Biochemist: An aspartate on a target loop stands out at this site, with a lysine, a tyrosine and an arginine from the binder all reaching for it. The target is an AraC family transcriptional regulator from Fictibacillus, possibly just one domain, and its partner is a 93-residue minibinder.

The target sequence is MNGNILQDRICIQQLEELKLVGFRVLCDADQYINEILKASLSLKDRIMDIKHVISPDQQIGAFMVDADSENEDGYWVCVQVDKYEDIPKDMTSLTVPQQTYAMITHEGSNHDIRKSYEKLHEWIMKNNYTRSLNKWHIERFLDYKNKDQLKVQLFDTIL

The starting binder is DEDEDEDEDEDEDEEKEKLIKRLIRFFKEDLKRLAKKYGVDKKEFLEEAEKVLRKNISSFEGFEGGAVFVALRRIIKEVLRAIKEKKKKKKKK

Modelled complex:
């Protein structure tokens, strides 16, 4: 995979409503790395408990930079479903409304994801868009088996 | 012998300093917008955010993706609290 590096393309993309089922992670700042990993592993182990999963190998992270309400705080580790049915009692749902995003695909080490966000933020500013701080942002993990060779779509919601 | 231990500590502090600077630069626009939202002086908010981040920097090593933004929200509450405490101390004297 090292010889196949995708070009850094940033595009504006409107996504339809997302119906998400999984786990809400809300904890102290120093616990998020470990708690999100635990939630991701649990979700992978429990995927067969979730009905109507659209893409079972693609986990979706959802978060707000500065949520307006306590109920919107945290990081959701989820999969997308096409409808809600019989959601396990220890899981939760999150409906992300139809929104417009600036998107970059990150391919590489997880230590470099911040660099991809820097490119995305810089592009948004240079093109006279405004990143939302209180709307849902999306991370779609297309391939995360190897943390040195992640493929993740980063969606920053724009106003 | 003792100097060797200090050299290792200085190298670790240099790497932490680089990370702190990178994170502050990364969050700078968000922090400015949040300072305005919360009615706090931008310079004071950024300075206090750096102090809080420095105090907690080991917790941010290895942060990836969106997790860093939700961790930031927790830090913002601490920053706002610290600013209020400083104002109380200045009014006493």
């Amino acid at each position: 995979m090292n010889g196949n590096i995708l070009q850094d393309r940033i595009c504006i993309q409107q996504l339809e409503e997302l119906k998400l089922v999984g786990f809400r992670v809300l904890c102290d700042a120093d616990q998020y790395i470990n708690e999100i990993l635990k939630a991701s592993l649990s979700l992978k182990d429990r995927i067969m408990d979730i009905k109507h999963v659209i893409s079972p190998d693609q986990q979706i992270g959802a978060f707000m930079v500065d949520a307006d309400s306590e109920n919107e705080d945290g990081y959701w580790v989820c999969v997308q479903v096409d409808k809600y049915e019989d959601i396990p009692k220890d899981m939760t749902s999150l409906t992300v409304p139809q929104q417009t995003y600036a998107m970059i695909t990150h391919e590489g080490s997880n230590h470099d994801i911040r660099k991809s966000y820097e490119k995305l933020h810089e592009w948004i500013m240079k093109n006279n868009y405004t990143r939302s701080l209180n709307k849902w942002h999306i991370e779609r993990f297309l391939d995360y088996k190897n943390k040195d060779q992640l493929k993740v779509q980063l969606f920053d919601t724009i106003l | 012998d003792e100097d060797e231990d200090e050299d290792e500590d200085e190298d670790e502090d240099e790497e932490k300093e680089k990370l702190i600077k990178r994170l502050i630069r990364f969050f700078k626009e968000d922090l400015k917008r949040l300072a305005k939202k919360y009615g706090v002086d931008k310079k004071e908010f950024l300075e206090e955010a750096e102090k809080v981040l420095r105090k907690n920097i080991s917790s941010f090593e290895g942060f990836e993706g969106g997790a860093v933004f939700v961790a930031l929200r927790r830090i913002i509450k601490e920053v706002l609290r610290a600013i209020k405490e400083k104002k109380k101390k200045k009014k006493k004297k």

Structural biologist: That aspartate is the target's D66. Every structure and outcome we discuss is a computed prediction, with no bench measurement behind it.

Biochemist: What comes of F to L at position 63, in a binder loop?

Structural biologist: It is predicted to improve binding and becomes the current lead. Phenylalanine rests against the target's Y32 and I33. Leucine keeps the I33 contact and adds a hydrogen bond from its backbone to target R114. Perhaps the smaller hydrophobic side chain lets the loop settle more comfortably.

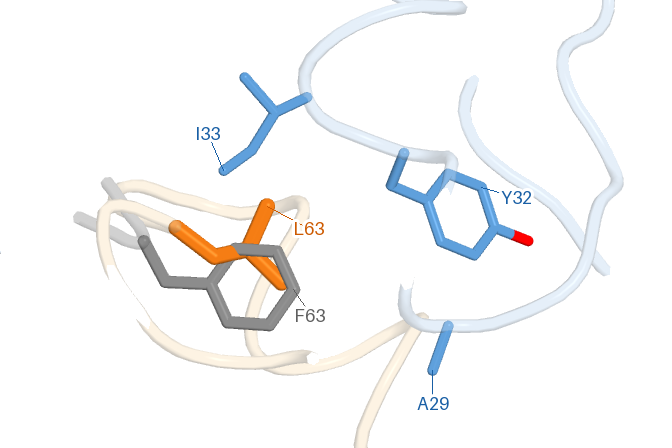
F to L at position 63 near target Y32 and I33, with the old side chain gray, the new one orange and target residues blue. Each close-up shows one of several predicted models, with close polar atoms joined by dashes; a bond that most other predictions lack is treated as absent in the text.

Biochemist: How about S to A at position 59, in helix 2, with E to K at loop position 64?

Structural biologist: The score is about level, so neither is kept. Alanine still touches target A29 and D30 but cannot make serine's hydrogen bond to that aspartate's backbone. Lysine stays against target N110 and H111, giving up glutamate's salt bridge to R114. Binder L63 also loses its backbone bond, so these polar links appear dispensable.

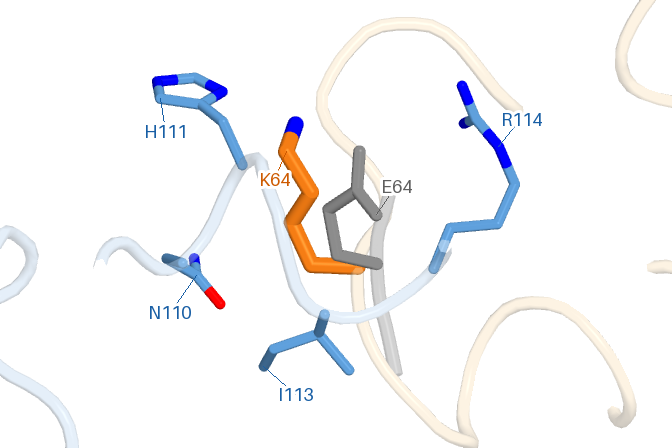
E to K at position 64, beside target N110, H111 and R114.

Biochemist: And K to R at position 37, in helix 1?

Structural biologist: Predicted binding hardly moves, and lysine stays. Both form salt bridges with target D66 and D68. Arginine also bonds to the D66 backbone and reaches target N134, with no evident benefit.

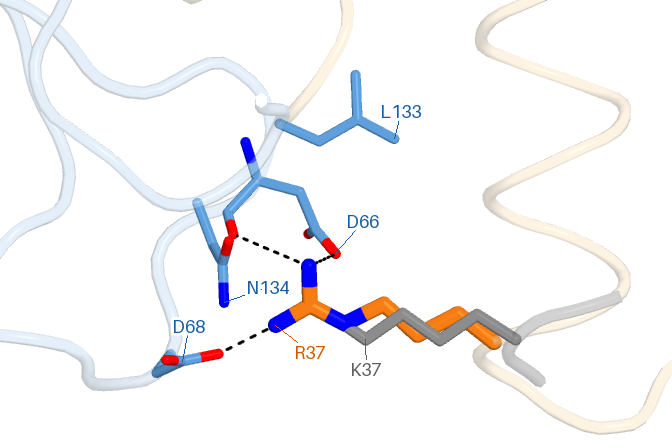
K to R at position 37, with target D66, D68 and N134.

Biochemist: Take E to W at position 64 with R to Y at position 73, in helix 3.

Structural biologist: That candidate is inferior to the current lead by the score. Tryptophan lies against target I33 and N110, without the bridge to R114. Tyrosine touches target D66, A67 and D73, but arginine's salt bridge to D66 and bond to the A67 backbone are gone. Binder K77 loses its salt bridges too. Poorer charge pairing is a plausible cause, though the edits are not separated here.

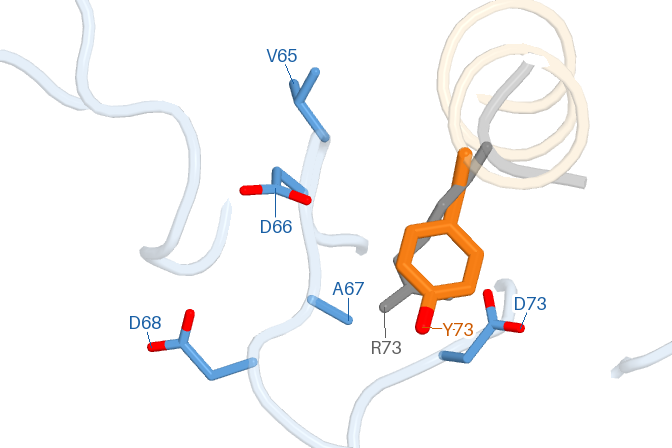
R to Y at position 73, among target D66, A67 and D73.

Biochemist: What about two helix 1 edits, F to Y at position 26 and K to Q at position 37?

Structural biologist: Together they are expected to reduce affinity. Tyrosine covers the same target residues as phenylalanine: R114, Y117, E118 and H121. Glutamine replaces the bridges to target D66 and D68 with a hydrogen bond to D66. Either the lost charge or the added hydroxyl could be responsible.

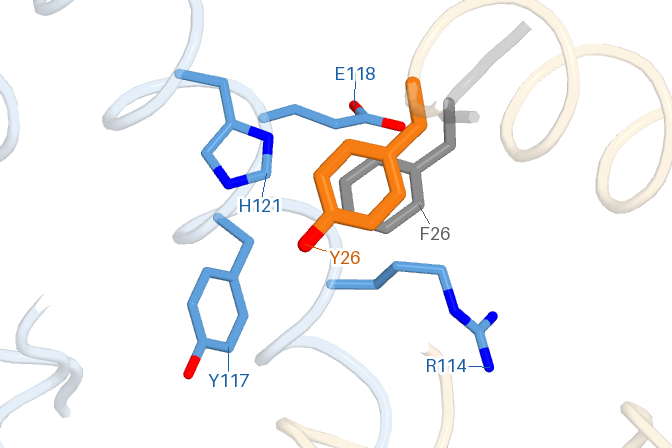
F to Y at position 26, against target R114, Y117, E118 and H121.

Biochemist: How does Y to H at position 38, on the same helix, fare?

Structural biologist: The calculation has no real preference, so tyrosine remains. Its hydrogen bond to target D66 disappears, and histidine finds no lasting contact, which suggests that bond contributes little.

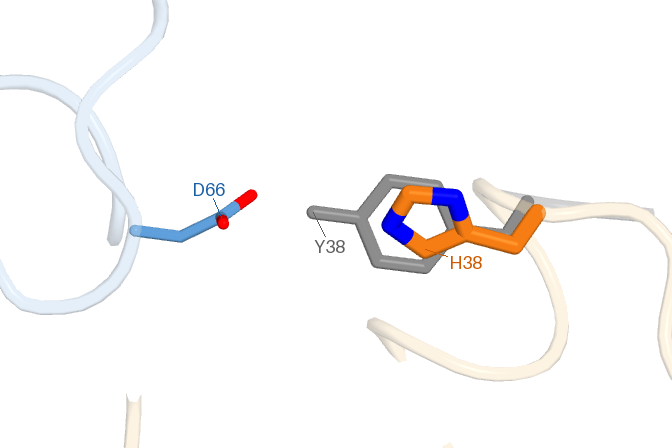
Y to H at position 38, near target D66.

Biochemist: And L to K at position 63?

Structural biologist: Lysine is disfavored by the calculation. It still meets target I33 and bonds to the A29 backbone, while the backbone link to target R114 goes. My inference is that a charge suits this hydrophobic patch poorly.

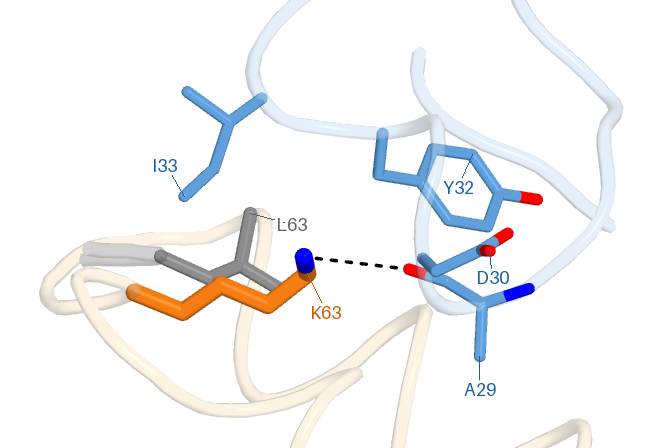
L to K at position 63, with target A29, Y32 and I33.

Biochemist: Suppose D to Q at position 30, in helix 1, accompanies L to I at position 63.

Structural biologist: The pair is predicted to impair binding. Isoleucine reproduces leucine's contacts. Glutamine trades a salt bridge with target R131 for packing and a hydrogen bond at target V65, and binder R33, L34 and Y38 all lose contacts. That points toward position 30, although isoleucine's different branching may matter too.

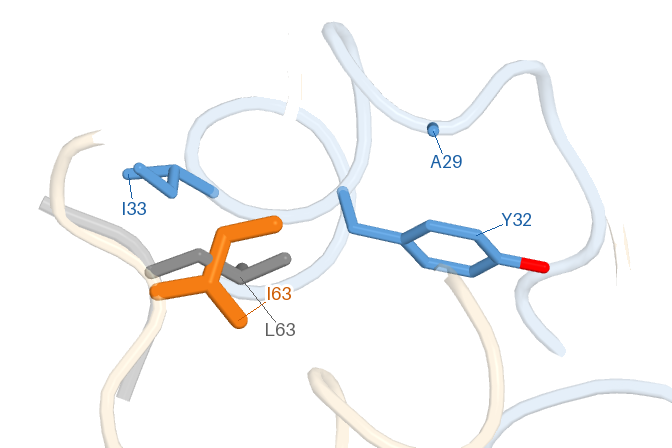
L to I at position 63, beside target Y32 and I33.

Biochemist: What of R to I at position 22 and L to M at position 34, both in helix 1?

Structural biologist: This candidate is superior by the score, and both edits join L63 in the current lead. Arginine puts a positive charge near target R114, whereas isoleucine nestles against that residue. Methionine keeps leucine's contact with target D66 but not L133, and binder L63 loses its backbone bond. Relief of charge repulsion is a reasonable explanation, but neither edit is assessed alone.

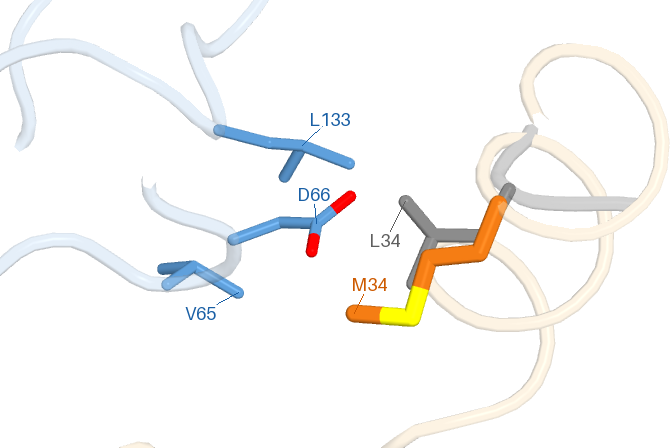
L to M at position 34, with target V65, D66 and L133.

Biochemist: From there, how does F to Y at position 26 do with R to N at position 73?

Structural biologist: The calculation disfavors it. Tyrosine bonds to the target's R114 backbone but leaves Y117 and H121, and binder I22 comes away from R114. Asparagine hydrogen bonds to target V65 and D66, in place of arginine's salt bridge and A67 bond. The new contacts apparently fail to repay the lost packing or charge.

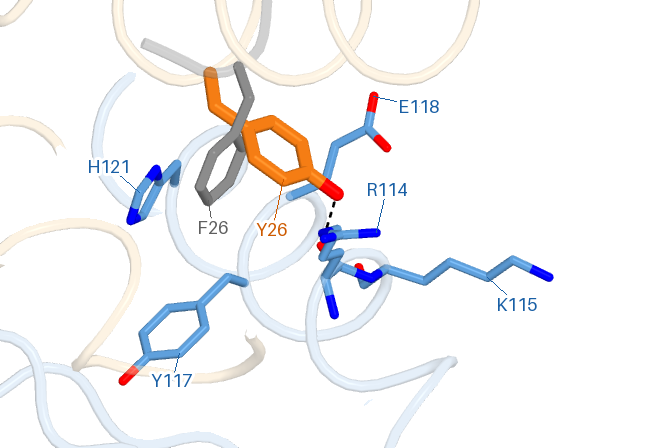
F to Y at position 26, near target R114, Y117, E118 and H121.

Biochemist: Consider R to Q at position 33, in helix 1, with E to S at position 64.

Structural biologist: Expected affinity is essentially unchanged, and the current lead stands. Like arginine, glutamine bonds to the target's R131 backbone and leans on L133, so charge seems unnecessary there. Serine gives up target H111 but stays on N110 and bonds to its backbone.

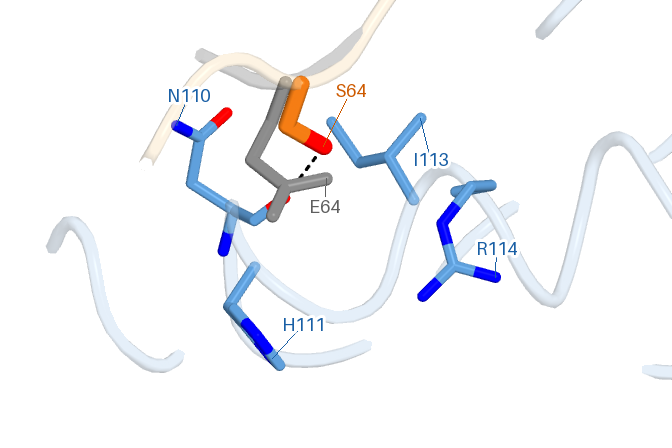
E to S at position 64, beside target N110 and H111.

Biochemist: What follows from F to L at position 26 and M to H at position 34?

Structural biologist: They are expected to reduce affinity. Leucine retains target R114, Y117 and E118 but misses H121. Histidine touches target D66 as methionine does, yet binder K37 loses its bridge to D68 and binder Y38 its bond to D66. The cost could lie at either patch.

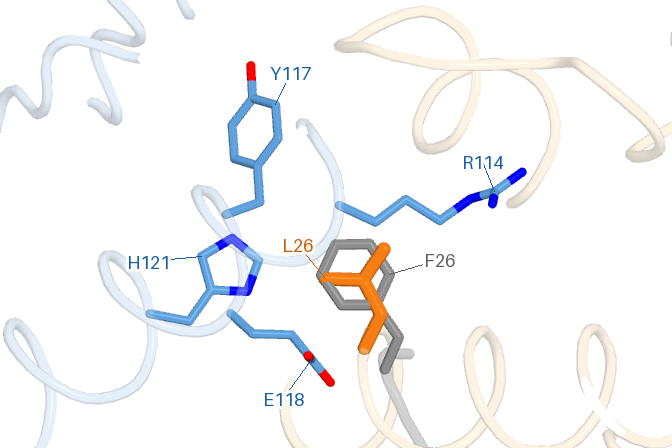
F to L at position 26, with target R114, Y117, E118 and H121.

Biochemist: And R to K at position 33 with F to I at position 69, in helix 3?

Structural biologist: By the score, that is inferior. Lysine preserves the contacts with target R131 and L133. Phenylalanine spans the target's F63, V65, Y117 and H121, while isoleucine reaches only F63 and V65. I suspect the missing aromatic ring, though a paired edit cannot establish that.

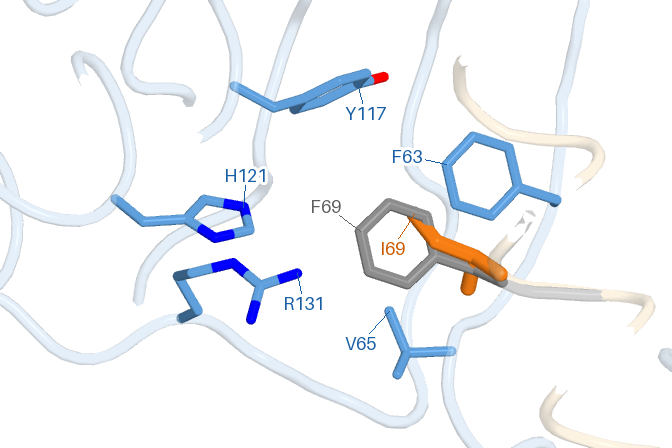
F to I at position 69, among target F63, V65, Y117 and H121.

Biochemist: How about combining R to Q at position 33 with K to R at position 37?

Structural biologist: It roughly ties with the current lead in the calculation and is not adopted. Glutamine again holds target R131 and L133. Arginine keeps the bridges to target D66 and D68, adding the D66 backbone and N134. The existing interactions survive, which may explain the tie.

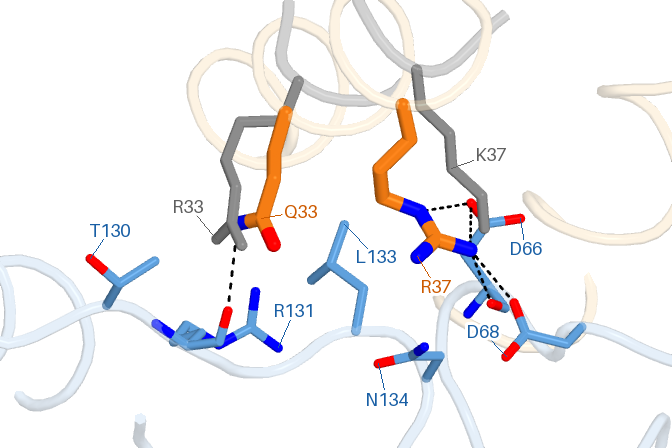
K to R at position 37 and R to Q at position 33, with target D66, D68, R131 and L133.

Biochemist: What does R to Y at position 73 do alone?

Structural biologist: It is predicted to impair binding. The bridge to target D66 and the bond to the A67 backbone vanish, and tyrosine only grazes target V65. Here the loss belongs to one position, supporting the idea that this acidic loop prefers a long, positive side chain.

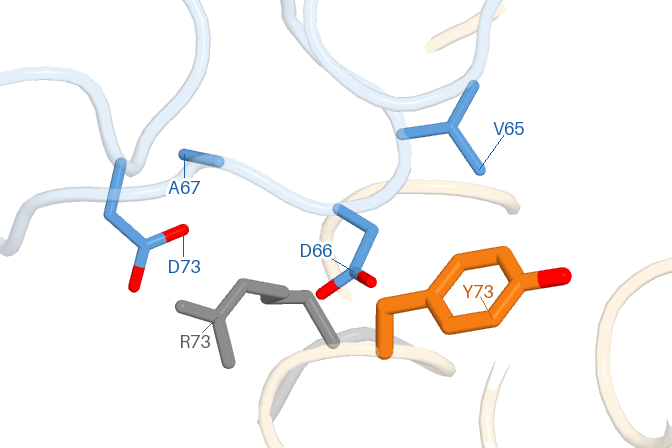
R to Y at position 73, near target V65, D66 and A67.

Biochemist: And E to S at position 64 by itself?

Structural biologist: No appreciable change is predicted, so glutamate stays. It lies against target N110 and H111, whereas serine concentrates on N110, bonding to both side chain and backbone. The two arrangements look interchangeable.

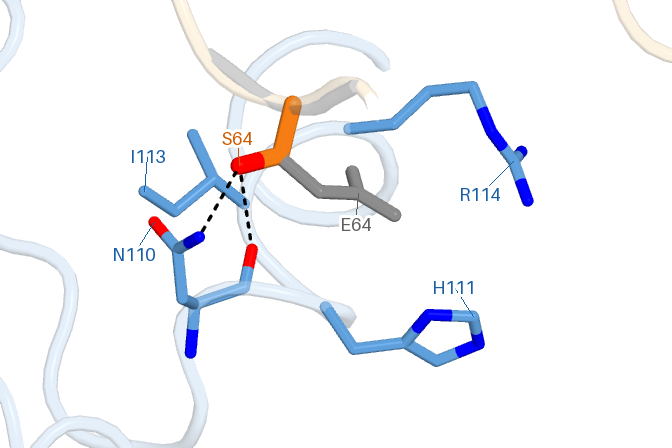
E to S at position 64, with target N110 and H111.

Biochemist: How does K to R at position 37 fare alone on the current lead?

Structural biologist: It is neutral by the score, and lysine is retained. The bridges to target D66 and D68 persist, and the added D66 backbone bond and N134 contact again bring no clear gain. The shared positive charge is probably what counts.

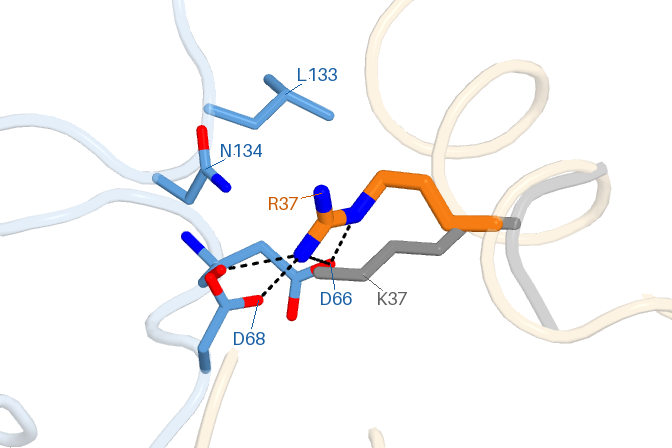
K to R at position 37, beside target D66, D68 and N134.

Biochemist: Which design comes out best overall?

Structural biologist: The one carrying R to I at position 22, L to M at position 34 and F to L at position 63. Together these edits are expected to enhance affinity over the start, and the interface is modelled with confidence.

Its sequence is DEDEDEDEDEDEDEEKEKLIKILIRFFKEDLKRMAKKYGVDKKEFLEEAEKVLRKNISSFEGLEGGAVFVALRRIIKEVLRAIKEKKKKKKKK

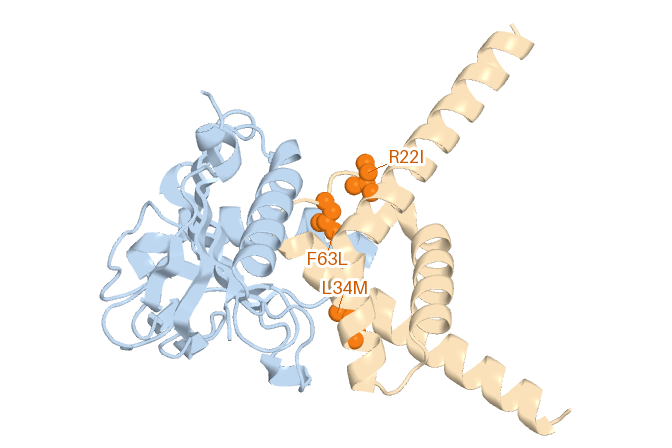
The whole final complex, with the target pale blue, the binder pale orange and side chains that differ from the start as orange spheres.

Biochemist: So what does this target want from a binder?

Structural biologist: The predictions favor positive charge facing the target's D66 and D68: arginine at binder position 73, and lysine or arginine at 37. They favor leucine at binder position 63, against the target's Y32 and I33. On evidence from paired edits, they also favor phenylalanines at 26 and 69 around target Y117 and H121, aspartate at 30 opposite target R131, and isoleucine at 22 together with methionine at 34. Binder G66, V70, A71, R74 and K77 make further contacts but are never varied.

Binder positions 33, 38, 59 and 64 tolerate some substitution, and extra hydrogen bonds alone earn little. The calculations argue against tyrosine at 73 and lysine at 63 and, less directly, against shrinking or hydroxylating the phenylalanine at 26, shrinking the one at 69, or leaving a positive charge at 22 beside target R114.